# Nanobody designs against a Streptomyces sigma-70 region 2 protein

The target was an RNA polymerase sigma-70 region 2 domain-containing protein from an unclassified Streptomyces, possibly a single domain of it.

Target sequence: MSSLTPDHAEARAQLELVFSKTYDLVLLTLTRLTAGDHAKAADLAEKVFVAAGHEYAHRTPGQWATWLRKTAGRVYDEDFLESCGVQP

Starting nanobody, numbered sequentially along the chain: QVQLVESGGGLVQSGDSLRLSCTASGRITRFQRMGWYRQAPGKRRELVADILIGGSTNYADSVKGRFTISRDNTKDTVYLQMNSLKPEDTAVYYCNALSFRTRENYWGKGTQVTVSS

Predicted structure:
């Protein structure tokens, strides 16, 4: 399984690069959605990048900006519904 | 201005455990990576462990299986659990954080860990 170790390190490095290039976009999106609640926006941004970490195994780098914007919207919607008491 | 404050260092015996803490002066969600480095006298500073905001961890070979890095966003703190300590783990341990926006590294002042035989 030695061939998987270099792939893991490269994947982690690529994910870190995605994080650094897209953080401001995600935070801006969430700040707008939360009507300027910067603390909430930062907490939701963490959820977005946690999800990005799981998604990297299933997605190529070229679509990250679109995916992150959509994911920020989904994360916000889920949080808003939970704050209103809506459960599945 | 980011400040990182380490705590939990001390003098222990070989085989003992310690837990280091690094508390940030602001929200740690602004950092894409936080971690621990160590420097023994006369040696270069070396990575011990780090953790990405998404939870992915990385460890130096010399500490794998003995040390565990973790984070608690509600306390804006990163921890290093050090088990089965050896004299060769003796060093100053420094907290490090890499900012998303500025791509700058921030460092704490360090905490001494001394492991006697």
């Amino acid at each position: 399984m030695s061939s998987l170790t270099p792939d893991h390190a490269e994947a982690r490095a690529q994910l870190e690069l995605v994080f650094s290039k897209t953080y401001d976009l995600v935070l801006l999106t969430l700040t707008r959605l939360t009507a300027g609640d910067h603390a909430k926006a930062a907490d939701l941004a963490e959820k977005v990048f946690v999800a990005a970490g799981h998604e990297y195994a299933h997605r190529t780098p070229g679509q990250w900006a679109t995916w992150l914007r959509k994911t920020a919207g989904r994360v916000y919607d889920e949080d808003f519904l939970e704050s209103c008491g809506v459960q599945p | 201005q980011v400040q990182l404050v380490e705590s939990g260092g001390g003098l222990v015996q070989s085989g003992d455990s310690l837990r280091l803490s690094c508390t940030a002066s602001g929200r740690i969600t602004r950092f894409q990576r936080m971690g621990w480095y160590r420097q023994a006298p006369g040696k270069r500073r070396e990575l011990v462990a780090d953790i990405l905001i998404g939870g992915s961890t990385n460890y130096a070979d010399s500490v794998k299986g003995r040390f565990t890095i973790s984070r608690d966003n509600t306390k804006d703190t990163v921890y290093l659990q050090m088990n089965s300590l050896k004299p060769e783990d003796t060093a100053v341990y420094y907290c490090n954080a890499l900012s998303f926006r500025t791509r700058e590294n921030y460092w704490g002042k360090g905490t001494q860990v001394t492991v006697s035989s």

All structures and binding effects described here were computed, and however plausible, none was measured.

## The surface around target Arg12 and Phe19

Round 1 made N58E in the binder's CDR2, where Asn58 only grazed target Arg12. The predicted outcome was a loss of affinity. Glu58 formed a salt bridge with target Arg12 and met target Leu4, while binder Ile53 moved from target Glu46 to Phe49. Binder Asp50 already paired with that arginine, so another acid may have added little to repay its desolvation. The starting design remained the parent sequence.

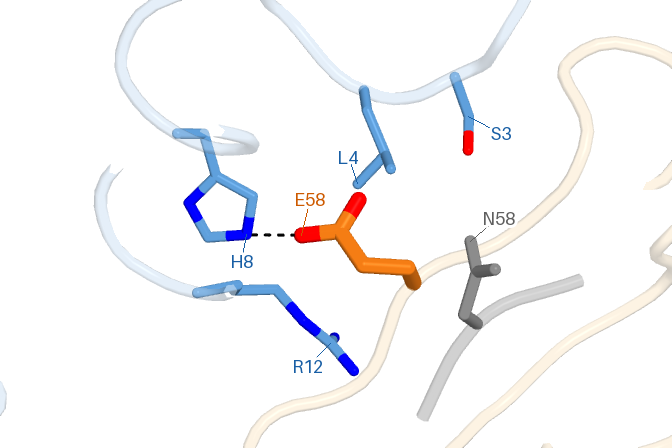
N58E with target Leu4, His8 and Arg12; close-ups show the old side chain in gray, the new one in orange and target residues in blue. Dashes in these pictures mark polar contacts in a single prediction; the text follows the consensus of the predictions, so the two can differ.

Round 2 combined G54F/T57A/L98V. In CDR2, Gly54 lay at the edge of target Phe19, Phe49 and Val50, and Thr57 brushed target Arg12; Leu98 in CDR3 skimmed target Glu16. The predicted effect on binding was a severe impairment. The variant could not be placed reliably, leaving no contacts to single out a cause, and it was dropped.

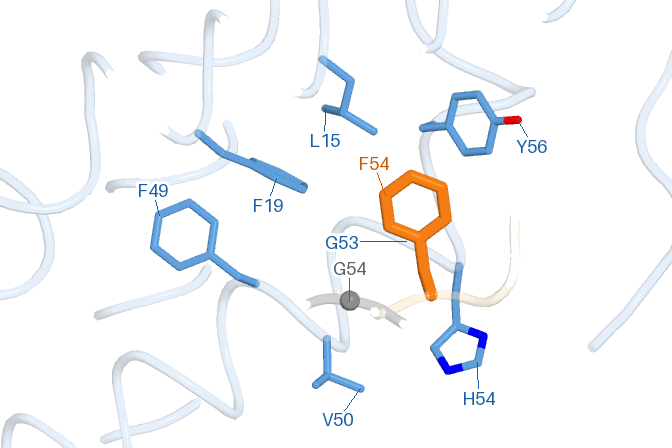
G54F with target Leu15, Phe19, Phe49, Val50 and His54.

Round 3 tested Q32H in CDR1, where Gln32 hydrogen-bonded to the backbone of target Glu16. The variant was predicted to bind less strongly than the parent sequence and was discarded. No dependable binding geometry emerged, although a rigid imidazole might struggle to match the reach of glutamine's amide.

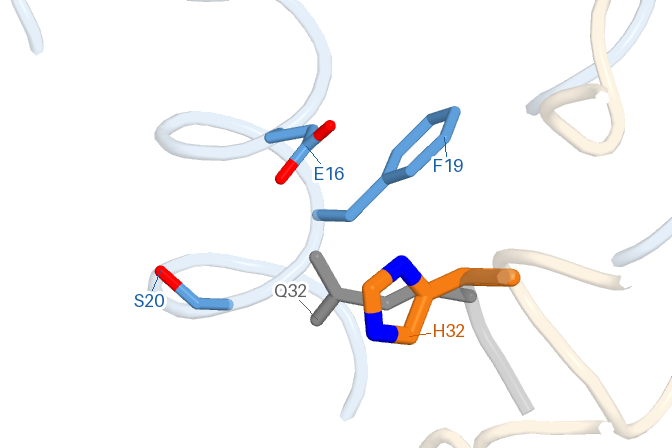
Q32H with target Glu16, Phe19 and Ser20.

Round 4 made I53V in CDR2, where Ile53 rested against target Phe19 and Glu46. Relative to the parent sequence, it strengthened the predicted association. Val53 sat against target Phe19 and Phe49, and binder Phe100 also reached that Phe49. Binder Thr29 gained a hydrogen bond to target Glu46 as framework Asn73 lost one. The smaller side chain probably let the loops settle onto the aromatic patch. I53V was carried forward.

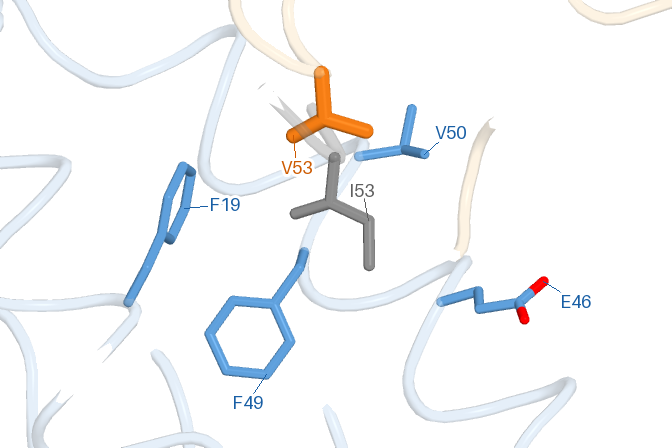
I53V with target Phe19, Glu46, Phe49 and Val50.

## The aromatic patch and its polar rim

Round 5 introduced S56Y/F100Y/R103Q. Ser56 in CDR2 hydrogen-bonded to target Arg12; in CDR3, Phe100 lay against target Phe19, Tyr23 and Phe49, and Arg103 against target Ser20. The prediction was reduced affinity. The binder shifted: its Tyr56 bonded to the backbone of target Gly53, Tyr100 exchanged target Phe49 for a hydrogen bond to Asp24, and Gln103 hardly reached the target. Binder Thr29 also left target Glu46. The new bonds apparently did not compensate, and the parent sequence stood.

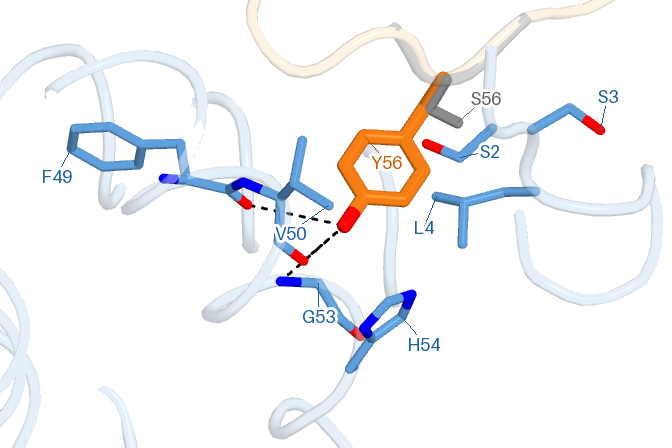
S56Y with target Phe49, Val50, Gly53 and His54, the old binder superimposed on the new pose.

Round 6 made R33I/V53F/G54N. Arg33 in CDR1 formed a salt bridge with target Glu16, Val53 contacted target Phe19 and Phe49, and the Gly54 backbone hydrogen-bonded to target His54. The expected effect was a major impairment, and the set was rejected. No credible complex was obtained; removing a charge pair and crowding the CDR2 tip were both possible causes.

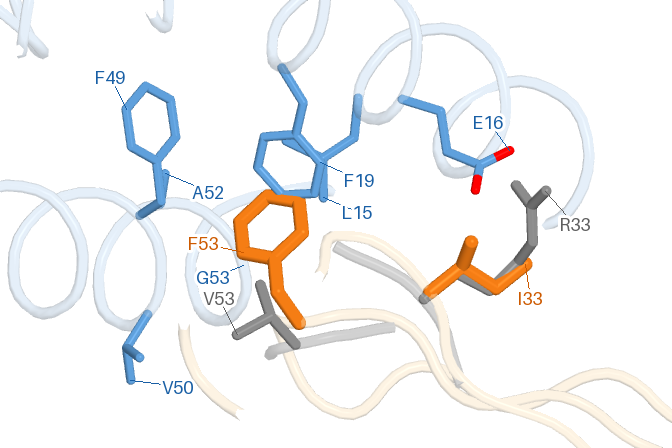
R33I/V53F with target Glu16, Phe19, Phe49 and Val50, the variant superimposed on the earlier design's pose.

Round 7 tried G54F alone, replacing the glycine whose backbone bonded to target His54. This variant was modelled as binding far less strongly than the parent sequence, which was kept. Phe54 touched target Leu15, Phe19 and Gly53, but the backbone bond disappeared. Despite the added hydrophobic contact, the loop probably needed glycine's small size or backbone freedom, which would also fit rounds 2 and 6.

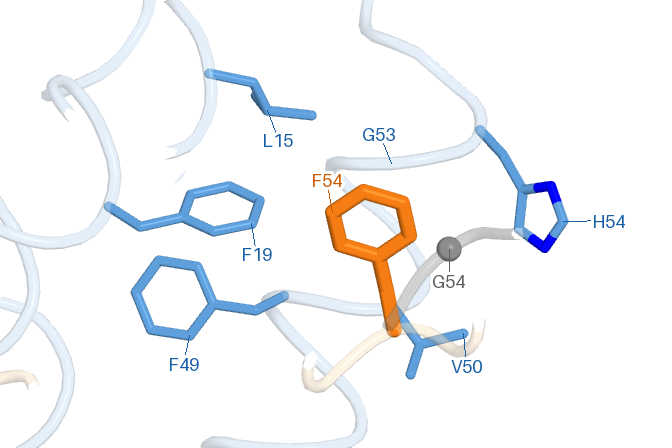
G54F with target Leu15, Phe19, Gly53 and His54.

Round 8 combined Q32R/R33K/T57A. Gln32 now leaned on target Phe19, Arg33 both pressed against and paired with target Glu16, and Thr57 was marginal to target Arg12. Together the mutations tightened the predicted association. Arg32 spanned target Phe19 and Ser20, Lys33 preserved the salt bridge, and Ala57 stayed peripheral. Arginine's long side chain may have covered the patch's edge better, though no mutation was isolated. All three entered the parent sequence.

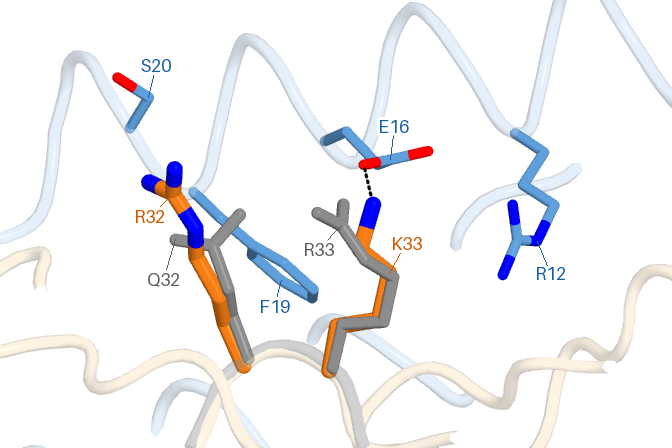
Q32R/R33K with target Arg12, Glu16, Phe19 and Ser20.

## The flanks at target His8, Asp24 and Glu46

Round 9 tested S56L, where Ser56 touched target Arg12 and bonded to it through the backbone. The predicted outcome was essentially unchanged affinity. Leu56 kept that bond and added contact with target His8 and Tyr56. The backbone of binder Ala57 bonded to target His8, but binder Gly54 lost its bond to target His54. These changes may have cancelled, and the mutation was not adopted here.

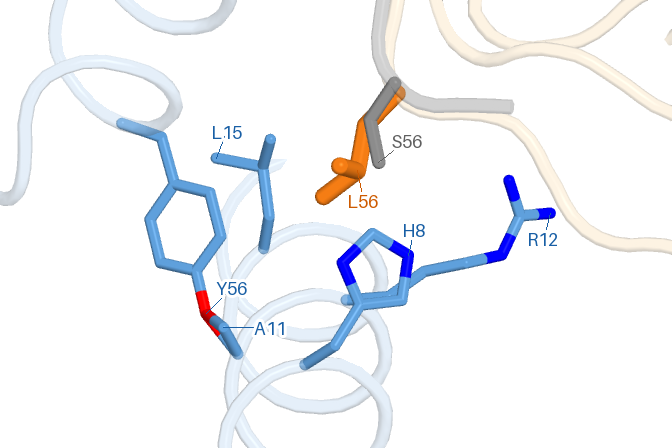
S56L with target His8, Ala11, Arg12 and Tyr56.

Round 10 made R27S/A57L/R103E. Arg27 in CDR1 formed salt bridges with target Asp43 and Glu46, Arg103 formed one with target Asp24, and Ala57 scarcely met target Arg12. Predicted binding was heavily impaired. Neither Ser27 nor Glu103 held a lasting contact, Leu57 remained peripheral, and the hydrogen bonds from binder Thr29 and Gly54 vanished. Binder Arg101 took over target Asp24, but losing positive charge opposite the acidic flanks probably cost more. The set was dropped.

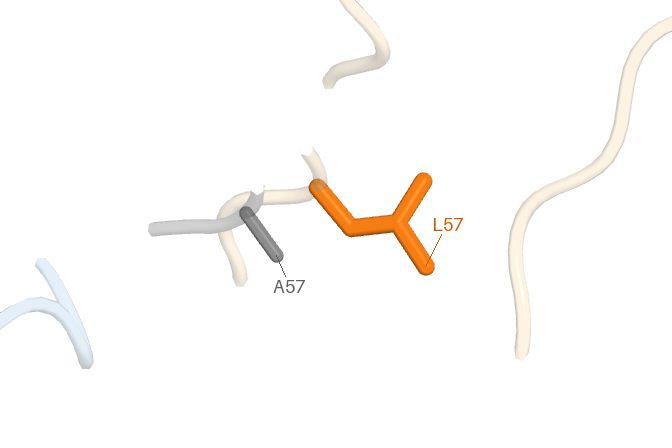
A57L, with no target residue near enough to be drawn.

Round 11 introduced R30K/S56L/R103K. Arg30 in CDR1 grazed target Glu46, Ser56 contacted target Arg12, and Arg103 paired with target Asp24. The variant was predicted to bind more strongly than the parent sequence and replaced it. Lys30 stayed marginal, Lys103 retained the salt bridge, and Leu56 nestled among target His8, Ala11, Arg12 and Tyr56. Since S56L alone had been neutral, the gain seemed to depend on one or both lysines, perhaps by helping the leucine seat against target Ala11.

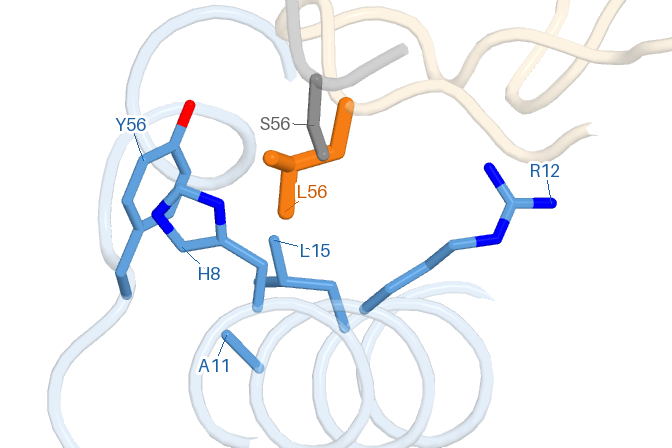
S56L with target His8, Ala11, Arg12, Leu15 and Tyr56.

## The loops across target Phe19 and its neighbors

Round 12 made R32M/L52Y/R101A. Arg32 covered target Phe19 and Ser20, Leu52 in CDR2 lay across target Arg12, Leu15, Glu16 and Phe19, and Arg101 in CDR3 rested on target Tyr23. The modelled association weakened sharply, so the parent sequence stayed. Met32 kept the arginine's contacts and added target Glu16. Tyr52 hydrogen-bonded to that glutamate but left target Phe19, and Ala101 nearly lost target Tyr23. Poorer coverage of the aromatic patch was a plausible cause.

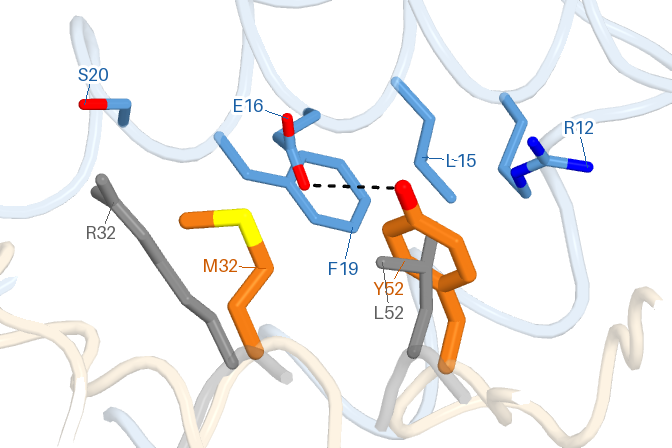
L52Y/R32M with target Arg12, Leu15, Glu16, Phe19 and Ser20.

Round 13 combined T29S/R32Y/K103R. Thr29 in CDR1 hydrogen-bonded to target Glu46 and touched Val50, Arg32 contacted target Phe19 and Ser20, and Lys103 paired with target Asp24. The prediction was a large loss of affinity. Ser29 merely touched target Glu46, Tyr32 traded target Ser20 for Glu16, and Arg103 found no stable partner. Arginine had reached target Asp24 in an earlier parent sequence, so the CDR1 mutations may have disturbed the overall fit. None was retained.

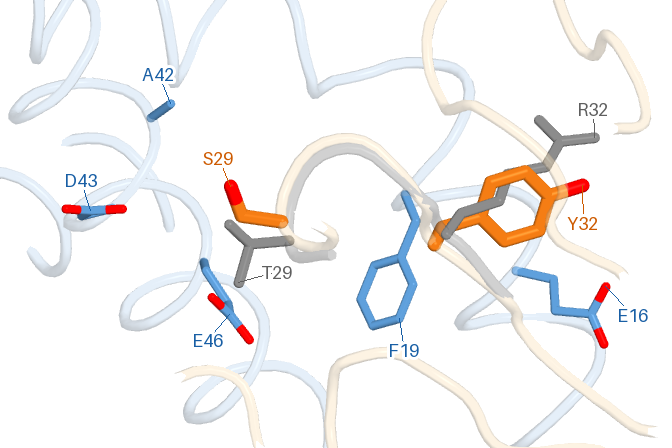
T29S/R32Y with target Glu16, Phe19, Asp43 and Glu46, the old binder superimposed on the new pose.

Round 14 isolated F100Y, at the ring that contacted target Phe19, Tyr23 and Phe49. The computed effect was a severe impairment, and Phe100 was kept. Tyr100 lost target Phe19, binder Arg32 left target Ser20, and binder Lys103 lost its salt bridge. The hydroxyl probably could not fit without moving the ring, consistent with the different placement of Tyr100 in round 5.

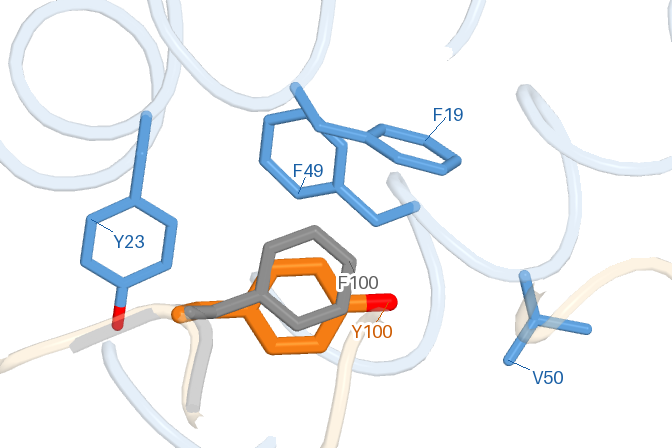
F100Y with target Phe19, Tyr23, Phe49 and Val50.

Round 15 made L56T/N58S/F100L. Leu56 lay among target His8, Ala11, Arg12 and Tyr56, Asn58 touched target Arg12, and Phe100 spanned the aromatic patch. The variant was expected to bind much less strongly than the parent sequence and was discarded. Thr56 hydrogen-bonded to target Tyr56 but gave up His8 and Ala11, while Ser58 kept its contact. As in round 14, position 100 lost target Phe19 and Lys103 lost target Asp24, suggesting that Phe100 helped position CDR3.

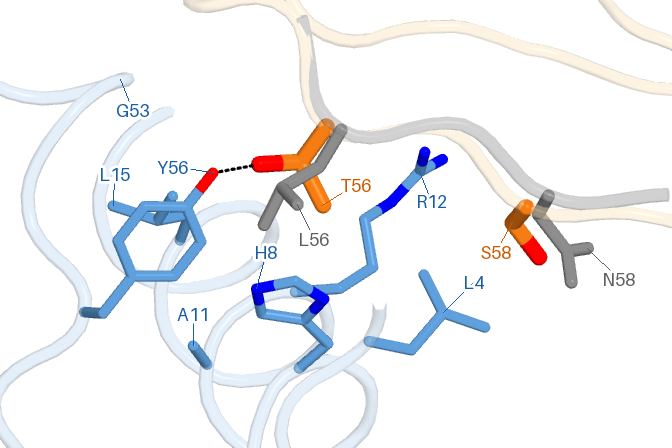
L56T/N58S with target His8, Ala11, Arg12 and Tyr56.

Round 16 tested T29K/D50Y/L56F. Thr29 bonded to target Glu46, Asp50 in CDR2 formed a salt bridge with target Arg12, and Leu56 sat beside that arginine. Relative to the parent sequence, the predicted association was greatly weakened, and the set was rejected. No trustworthy pose was found, so the added bulk and the removed acid remained only suspects.

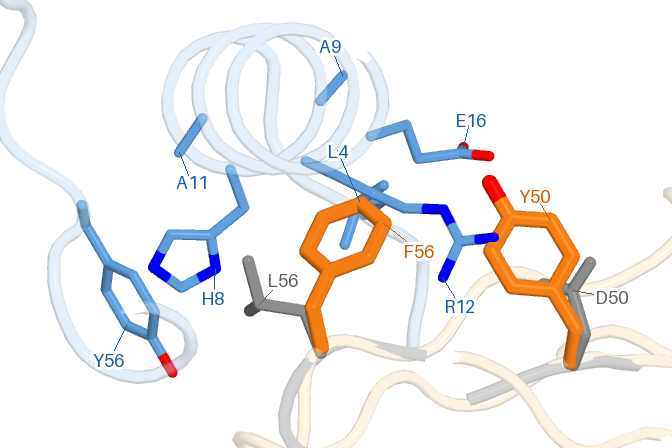
L56F/D50Y with target His8, Ala11, Arg12 and Tyr56, the variant superimposed on the earlier design's pose.

## The assembled interface

The best design came from round 11 and carried R30K/Q32R/R33K/I53V/S56L/T57A/R103K. It had a confidently modelled interface and was predicted to bind far better than the start.

Final sequence: QVQLVESGGGLVQSGDSLRLSCTASGRITKFRKMGWYRQAPGKRRELVADILVGGLANYADSVKGRFTISRDNTKDTVYLQMNSLKPEDTAVYYCNALSFRTKENYWGKGTQVTVSS

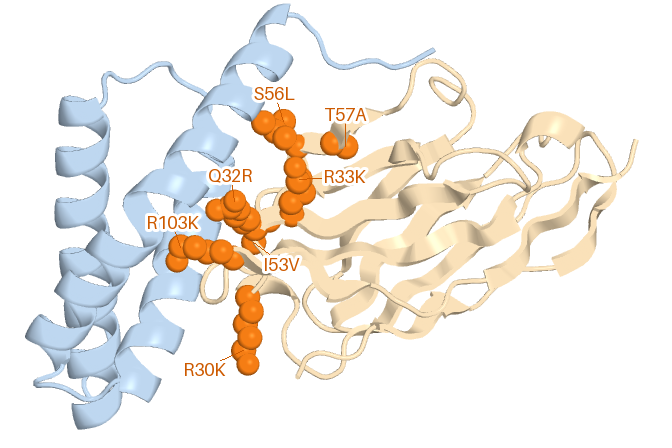
The final complex, with the target in pale blue, the binder in pale orange and side chains differing from the start as orange spheres.

The predictions favored close coverage of target Phe19, Tyr23 and Phe49. The binder supplied phenylalanine at 100, leucine at 52, a compact valine at 53 and long arginines at 32 and 101, with glycine at 54 bonding to target His54. Leucine at 56 suited the surface by target His8 and Ala11, though it gave no gain alone.

Around that core, the favored design matched charges: binder Arg27 to target Asp43 and Glu46, Lys33 to target Glu16, Lys103 to target Asp24, and Asp50 to target Arg12. Binder Thr29 added a hydrogen bond to target Glu46. Lys33 also lay near the like charge of target Arg12, a possible remaining weakness.

The clearest changes to avoid, each predicted to hurt on its own, were phenylalanine at binder position 54, tyrosine at 100, histidine at 32 and glutamate at 58. Removing the flanking positive charges or placing aromatics at 50, 52, 53 or 56 was disfavored only in combinations, so those warnings were less certain.